Designing a minibinder against UPF0102 protein GSD1FS_0245

The target is UPF0102 protein GSD1FS_0245 from Bifidobacterium.

Target sequence: MDTQNLNQTGIHADELGTLGVEACKARLLADHLDSHELGRLGEQICHAWLIERHWHVLDRNWHCRFGELDIIALTPHGTIAFIEVKTRRSTLYGLPEEAVHASKQVKIRRSAVQWLMSAGKGIRHIGVRFDVIAVTVDKADVRIHHIPEAF

Starting binder sequence: MSEEEDEEEIRNFFSIIQLFIQIFADEFGLDEENREKAKSLAKFFEKLYENDPEKFKKIAKIIKELFNEGPPDDEDDFREFFKKFFKLFKKAQQ

Folding the sequences together gives this model.
Amino acid sequence: MDTQNLNQTGIHADELGTLGVEACKARLLADHLDSHELGRLGEQICHAWLIERHWHVLDRNWHCRFGELDIIALTPHGTIAFIEVKTRRSTLYGLPEEAVHASKQVKIRRSAVQWLMSAGKGIRHIGVRFDVIAVTVDKADVRIHHIPEAF
Amino acid sequence: MSEEEDEEEIRNFFSIIQLFIQIFADEFGLDEENREKAKSLAKFFEKLYENDPEKFKKIAKIIKELFNEGPPDDEDDFREFFKKFFKLFKKAQQ
């Protein structure tokens, strides 16, 4: 670690990309995260979670005119998964819905086509699918729920 | 171009075609006839890809030229694209 960009929480900006799931959980449980930081760390824990399961992450936060693709990853069996990450704090009276709205599903599919025609050109694969990973942050815990082929 | 690179490119385009059929079903699939068209089209390309990859390659080349101006941006572009796409599909079934 050649450069130190520590804030008061001790989080290195460069280290977020290499952290394991448990270290990412600790950062998600830190006080004073705004919604932007919560979302970014939520995507980071998903990245780490996938790496632990031998997925190959191809792209993150890939943007085009139709929308954004949160995580694009190759499963260990050779399927490209376009993964929508939903990060939220738990509520007192229940858990939020994990479903992706129909209109956003269309935007994600259009964006996936764009990716396959450009950045994904030449990626060997046996198929494509669309997943959701829900990250729920509670006072004491971070829960990760993977919904394969969600839509 | 090596045979492996050709196969990767053809697989990639097969995935693109299947996604486009799914988008058609999503956008226009409230009509049962359109859902059946999408199902029929997906099955046709699946069988073509598996059973006659050289013919699939030729059709893919023609369809790739429909994408030369970029993917469809709006609903009218999608309609024009699918009209051309269905015309090619109907011709390929003859």
């Amino acid at each position: 670690m050649d450069t130190q960009n520590l804030n008061q929480t001790g989080i290195h900006a460069d280290e977020l990309g290499t952290l394991g799931v448990e270290a990412c959980k600790a950062r998600l449980l830190a006080d004073h995260l705004d919604s932007h930081e919560l979302g970014r760390l939520g995507e980071q824990i998903c990245h780490a979670w996938l790496i632990e399961r031998h997925w190959h992450v191809l792209d993150r936060n890939w943007h085009c005119r139709f929308g954004e693709l949160d995580i694009i990853a190759l499963t260990p069996h050779g399927t490209i998964a376009f993964i929508e990450v939903k990060t939220r704090r738990s509520t007192l009276y229940g858990l939020p819905e994990e479903a992706v709205h129909a209109s956003k599903q269309v935007k994600i599919r259009r964006s996936a086509v764009q990716w396959l025609m450009s950045a994904g050109k030449g990626i060997r694969h046996i198929g494509v699918r669309f997943d959701v990973i829900a990250v729920t942050v509670d006072k004491a815990d971070v829960r990760i729920h993977h919904i394969p082929e969600a839509f | 171009m090596s045979e492996e690179e050709d196969e990767e490119e053809i697989r990639n385009f097969f995935s693109i075609i299947q996604l486009f059929i799914q988008i058609f079903a999503d956008e226009f699939g409230l009509d049962e006839e359109n859902r059946e068209k999408a199902k029929s089209l997906a099955k046709f390309f699946e069988k073509l890809y598996e059973n006659d990859p050289e013919k699939f390659k030729k059709i893919a080349k023609i369809i790739k030229e429909l994408f030369n101006e970029g993917p469809p941006d709006d609903e009218d572009d999608f309609r024009e694209f699918f009209k051309k796409f269905f015309k090619l599909f109907k011709k390929a079934q003859q």

All structures and outcomes here are computed predictions, and none has been tested by experiment.

How would N12L/Q22E in the binder's first helix change the predicted interaction with the target?

Result: It would weaken it. Binder L12 rests against target L116 but loses asparagine's hydrogen bond to that residue's backbone and its contact with target H125. Binder E22 trades a hydrogen bond to target R109 for a salt bridge. Either change could be responsible. The starting design remains the parent, the best design so far, on which each mutant is built.

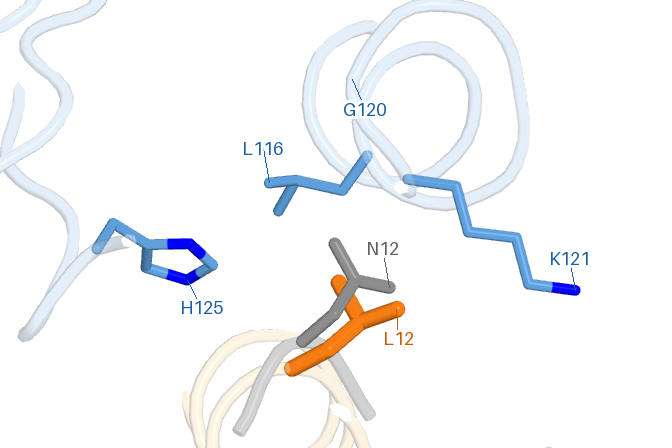
Binder change N12L near target L116, G120, K121 and H125, with the old side chain gray, the new one orange and target residues blue. The close-ups each come from a single predicted structure, whose polar contacts are dashed; the text counts only contacts that most of the models share.

Is R11E/L19F predicted to be affinity-enhancing, affinity-reducing or affinity-neutral?

Result: Strongly affinity-reducing. In the parent's first helix, R11 lies against target H125 and I126, while L19 nestles among target A112, V113, V128 and F130. The mutant cannot be placed reliably on the target. Phenylalanine may overfill that hydrophobic pocket, though the charge reversal could also matter.

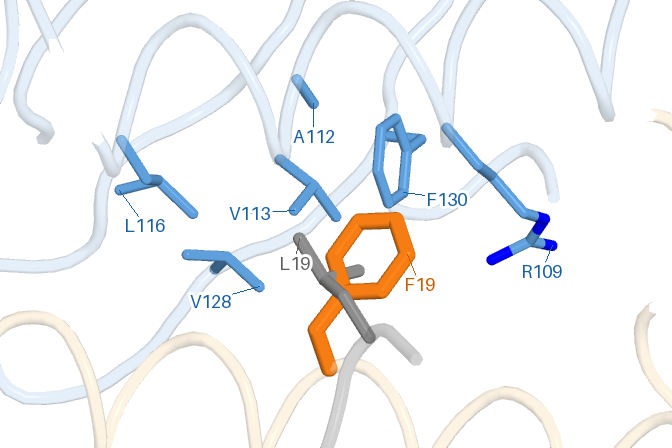
Binder change L19F near target A112, V113, V128 and F130.

What does E27M do to predicted affinity for the target?

Result: It raises it. Binder E27, in helix 1, has no stable partner on the target, whereas methionine reaches target V106, plausibly a better match for that nonpolar side chain. Binder D26 also gains contact with target V106, binder F67 meets target V113, and the backbone of binder P72 hydrogen-bonds to target R110. This mutant becomes the parent.

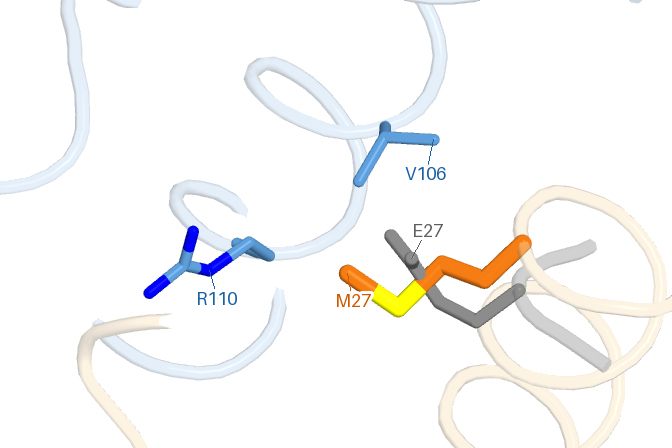
Binder change E27M near target V106 and R110.

In which predicted bin does D73S belong: stronger binder, weaker binder or no change?

Result: Weaker binder. In a binder loop, D73 forms a salt bridge with target R65 and a backbone hydrogen bond to target R110. Serine still bonds to R110 but cannot pair charges with R65. Binder R11, F20 and M27 also lose contacts, so the cost may be spread across the interface.

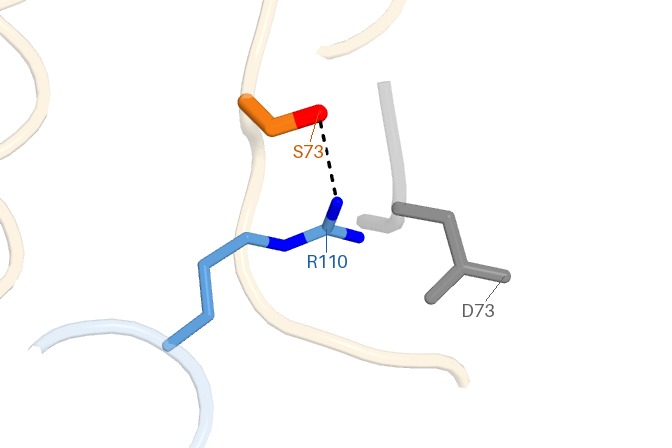
Binder change D73S near target R110, with the old binder overlaid on the new pose.

Going by the predictions, should N12L/F78W be avoided?

Result: Yes, predicted binding drops sharply. Binder L12 again gives up the hydrogen bond to the backbone of target L116, and binder R11 loses its bond to the backbone of target I126. In binder helix 4, W78 leans on target R110 as phenylalanine does. The lost bonds may contribute, but this mutant does not separate the two changes.

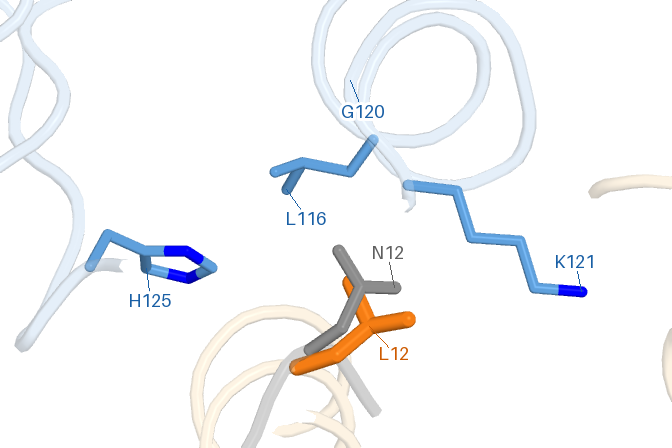
Binder change N12L near target L116, G120, K121 and H125.

Would I16V/D26N hurt the binder's modelled grip on the target?

Result: Yes, it would greatly weaken it. Both changes lie in helix 1. The shorter V16 keeps target L116 but no longer reaches target M117. Neutral N26 loses the salt bridge to target R109 and only grazes target V106. Thinner packing at both sites may explain the drop.

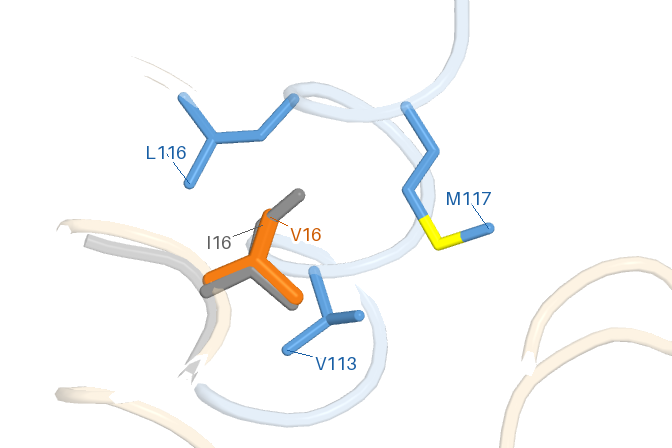
Binder change I16V near target V113, L116 and M117.

How would F20L/D26Y change the predicted interaction with the target?

Result: It would strengthen it. In binder helix 1, Y26 keeps contact with target V106 while giving up the salt bridge to target R109, which is evidently dispensable here. Binder L20 only brushes target V113, where F20 sits against it, and binder F67 loses that contact. The tyrosine ring may cover V106 better, but the contacts alone do not explain the gain. Both changes join the parent.

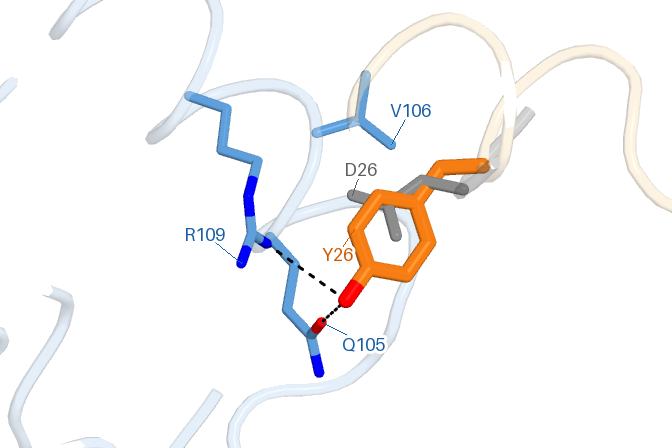
Binder change D26Y near target Q105, V106 and R109.

Is P72L/F78W expected to be affinity-enhancing, affinity-reducing or affinity-neutral?

Result: Affinity-enhancing. Binder loop residue P72 only skims target F66, whereas L72 and W78 both settle against it, with W78 still touching target R110. Binder F67 also gains contact with F66 and a backbone hydrogen bond to target R65. Burying the aromatic ring plausibly outweighs the loss of binder D73's bonds to target R65 and R110. Both changes are carried forward.

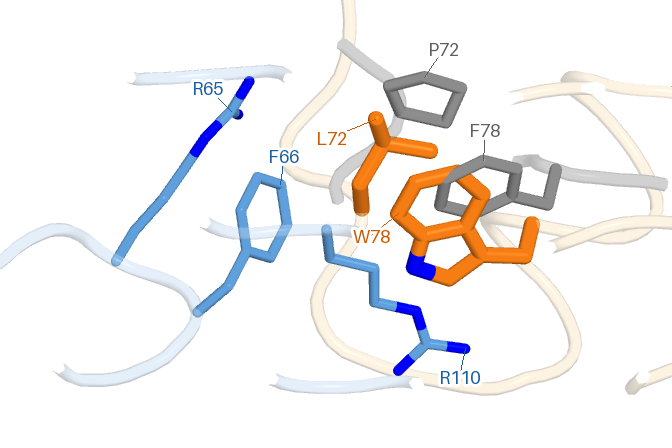
Binder changes P72L/F78W near target R65, F66 and R110.

What does K64L/W78E do to predicted affinity?

Result: It lowers it. In binder helix 3, L64 keeps contact with target M117 and removes a positive charge near target K121. Binder E78 forms a salt bridge with target R110 but abandons target F66, and two backbone hydrogen bonds to target R65 disappear. Better charge matching apparently cannot repay those losses.

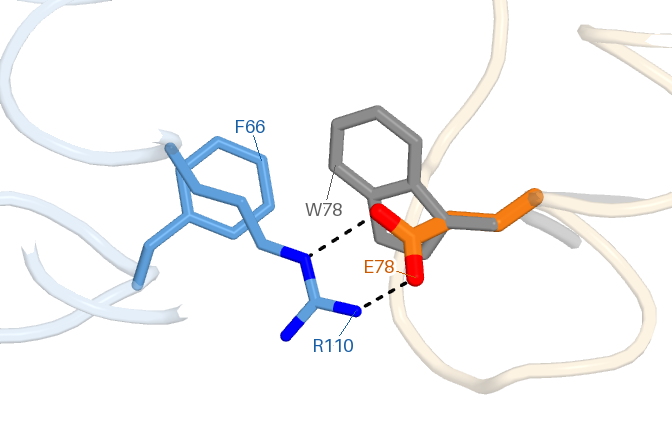
Binder change W78E near target F66 and R110.

Where do the predictions sort Q22D/F67M: stronger binder, weaker binder or no change?

Result: Weaker binder. Binder D22 replaces a hydrogen bond to target R109 with a salt bridge. In binder helix 3, M67 retains target V113 and M117 but loses target F66, and binder positions 67, 70 and 71 all lose backbone bonds to target R65. The ring at 67 may help seat this region, though its effect is not isolated.

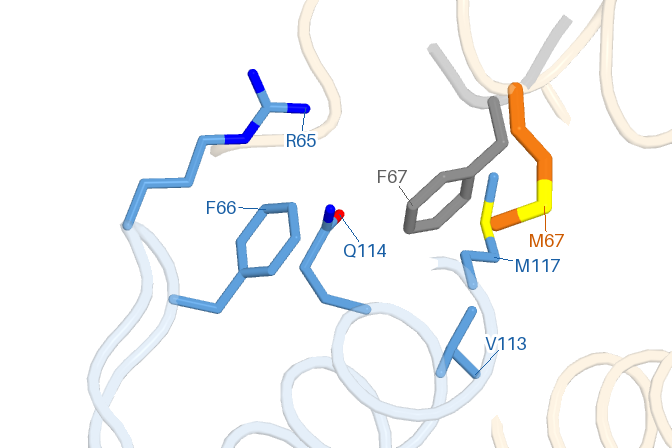
Binder change F67M near target R65, F66, V113 and M117.

Should N12L on its own be avoided?

Result: Yes, predicted binding drops. Leucine touches target L116 and K121, but its side chain cannot hydrogen-bond to the L116 backbone. Farther away, the binder's backbone bonds to target R65 also vanish. All the mutants carrying N12L fare worse than their parents, suggesting that asparagine's amide is worth more here than nonpolar contact.

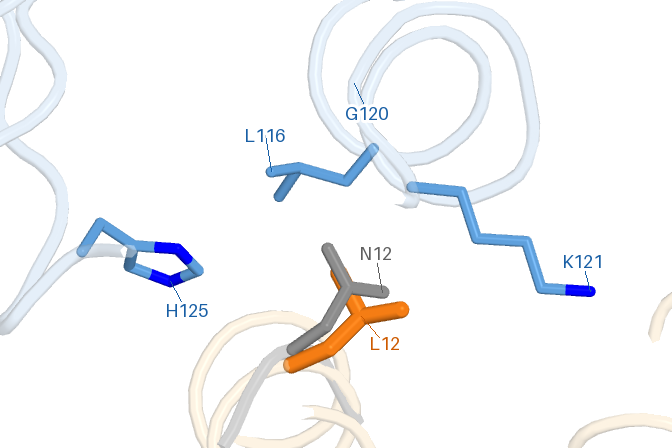
Binder change N12L near target L116, G120, K121 and H125.

Would I23Q/G70D hurt the binder's predicted grip?

Result: Yes, it would weaken it severely. In binder helix 1, I23 lies along target R109 and R110, while glutamine makes only glancing contact. In the binder loop, D70 loses glycine's backbone bond to target R65 and forms no salt bridge in return. Binder Q22 also loses its bond to R109, and binder W78 leaves target F66. The arginines' hydrocarbon stems may prefer a nonpolar neighbour, and the loop may need glycine's flexibility.

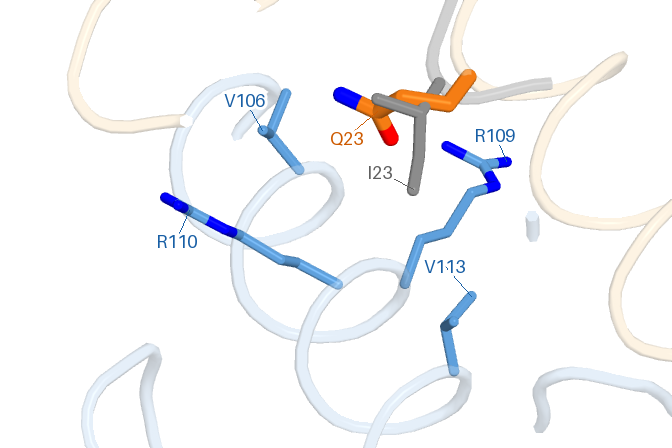
Binder change I23Q near target V106, R109 and R110.

How would E4V/I16E change the modelled interaction with the target?

Result: It would weaken it greatly. Early in binder helix 1, E4 hardly reaches target R124, and valine makes no lasting contact. Binder E16 stays against target L116 and M117, while binder N12 loses its bond to the L116 backbone. Placing a charge on this hydrophobic patch is the likelier cause.

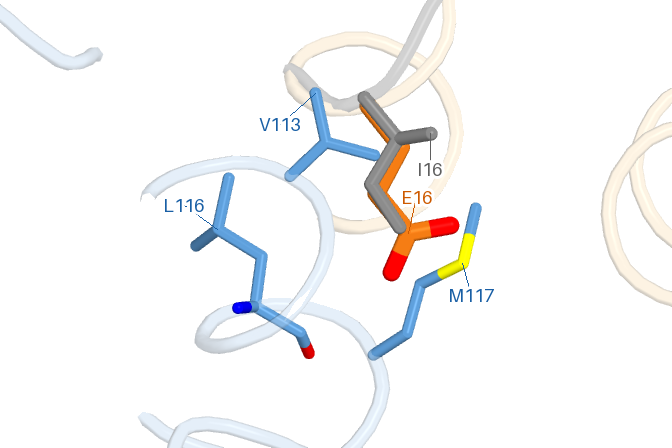
Binder change I16E near target V113, L116 and M117.

Is L19F/I23Q computed to be affinity-enhancing, affinity-reducing or affinity-neutral?

Result: Strongly affinity-reducing. The changes replace the leucine in the pocket around target V128 and F130 and the isoleucine beside target R109 and R110. No dependable bound arrangement emerges, so new contacts cannot be read. Crowding at one site and added polarity at the other are both plausible causes.

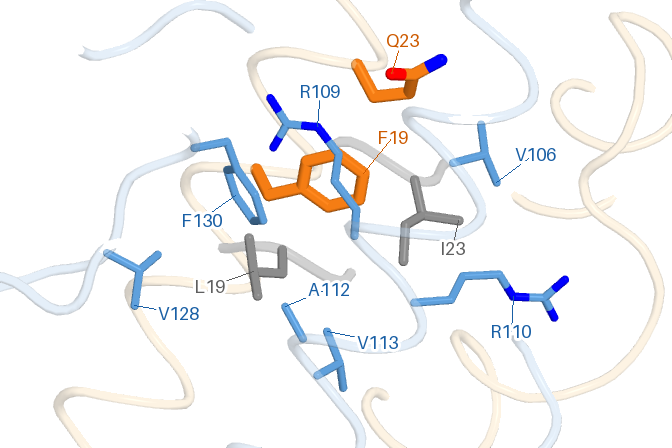
Binder changes L19F/I23Q near target R109, R110, A112, V113, V128 and F130.

What does R11E/L19M do to predicted affinity?

Result: It lowers it steeply. Binder E11 gains a hydrogen bond to the backbone of target H125 and a salt bridge with target R124, while binder E8 loses its own bridge to R124. Binder M19 keeps all of leucine's partners and adds target L116. These contacts do not account for so large a drop, and either change could be responsible.

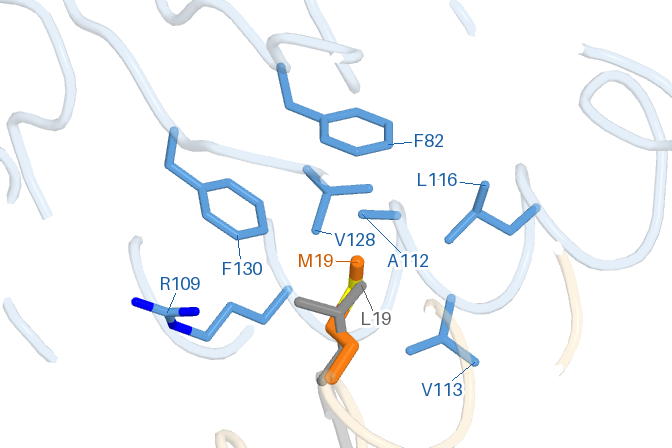
Binder change L19M near target A112, V113, L116, V128 and F130.

The best design carries F20L/D26Y/E27M/P72L/F78W and is predicted to bind far better than the start.

Final binder sequence: MSEEEDEEEIRNFFSIIQLLIQIFAYMFGLDEENREKAKSLAKFFEKLYENDPEKFKKIAKIIKELFNEGPLDDEDDWREFFKKFFKLFKKAQQ

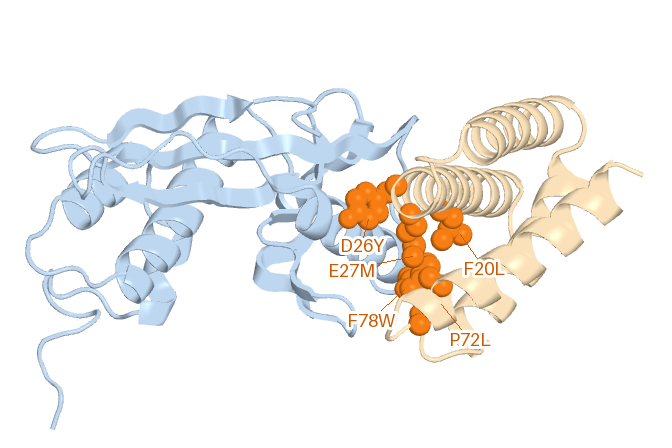
The final complex, with the target pale blue, the binder pale orange and side chains that differ from the start as orange spheres.

The predictions favor a nonpolar face on binder helix 1: I16 on target L116 and M117, L19 among target A112, V113, V128 and F130, L20 on target V113, I23 along target R109 and R110, and Y26 on target A102 and V106. Methionine is favored over glutamate at binder position 27, although its V106 contact does not persist in the final design. Polar side chains border this face, with binder E8 pairing with target R124, and binder N12, S15 and Q22 hydrogen-bonding to the target's L116 backbone, H125 and R109, respectively.

At a second patch, the predictions favor large hydrophobic binder residues, F67, L72 and W78, around target F66, with the binder backbone at 67, 70 and 71 bonding to target R65. They disfavor N12L and, in the parent where it is tried, D73S. On the less certain evidence of paired changes, they also disfavor shrinking or charging binder position 16, replacing L19, making position 23 polar, and giving up the rings at 67 or 78. An acid placed beside a target arginine, at binder position 11, 22, 70 or 78, accompanies weaker predicted binding each time, even when a salt bridge forms.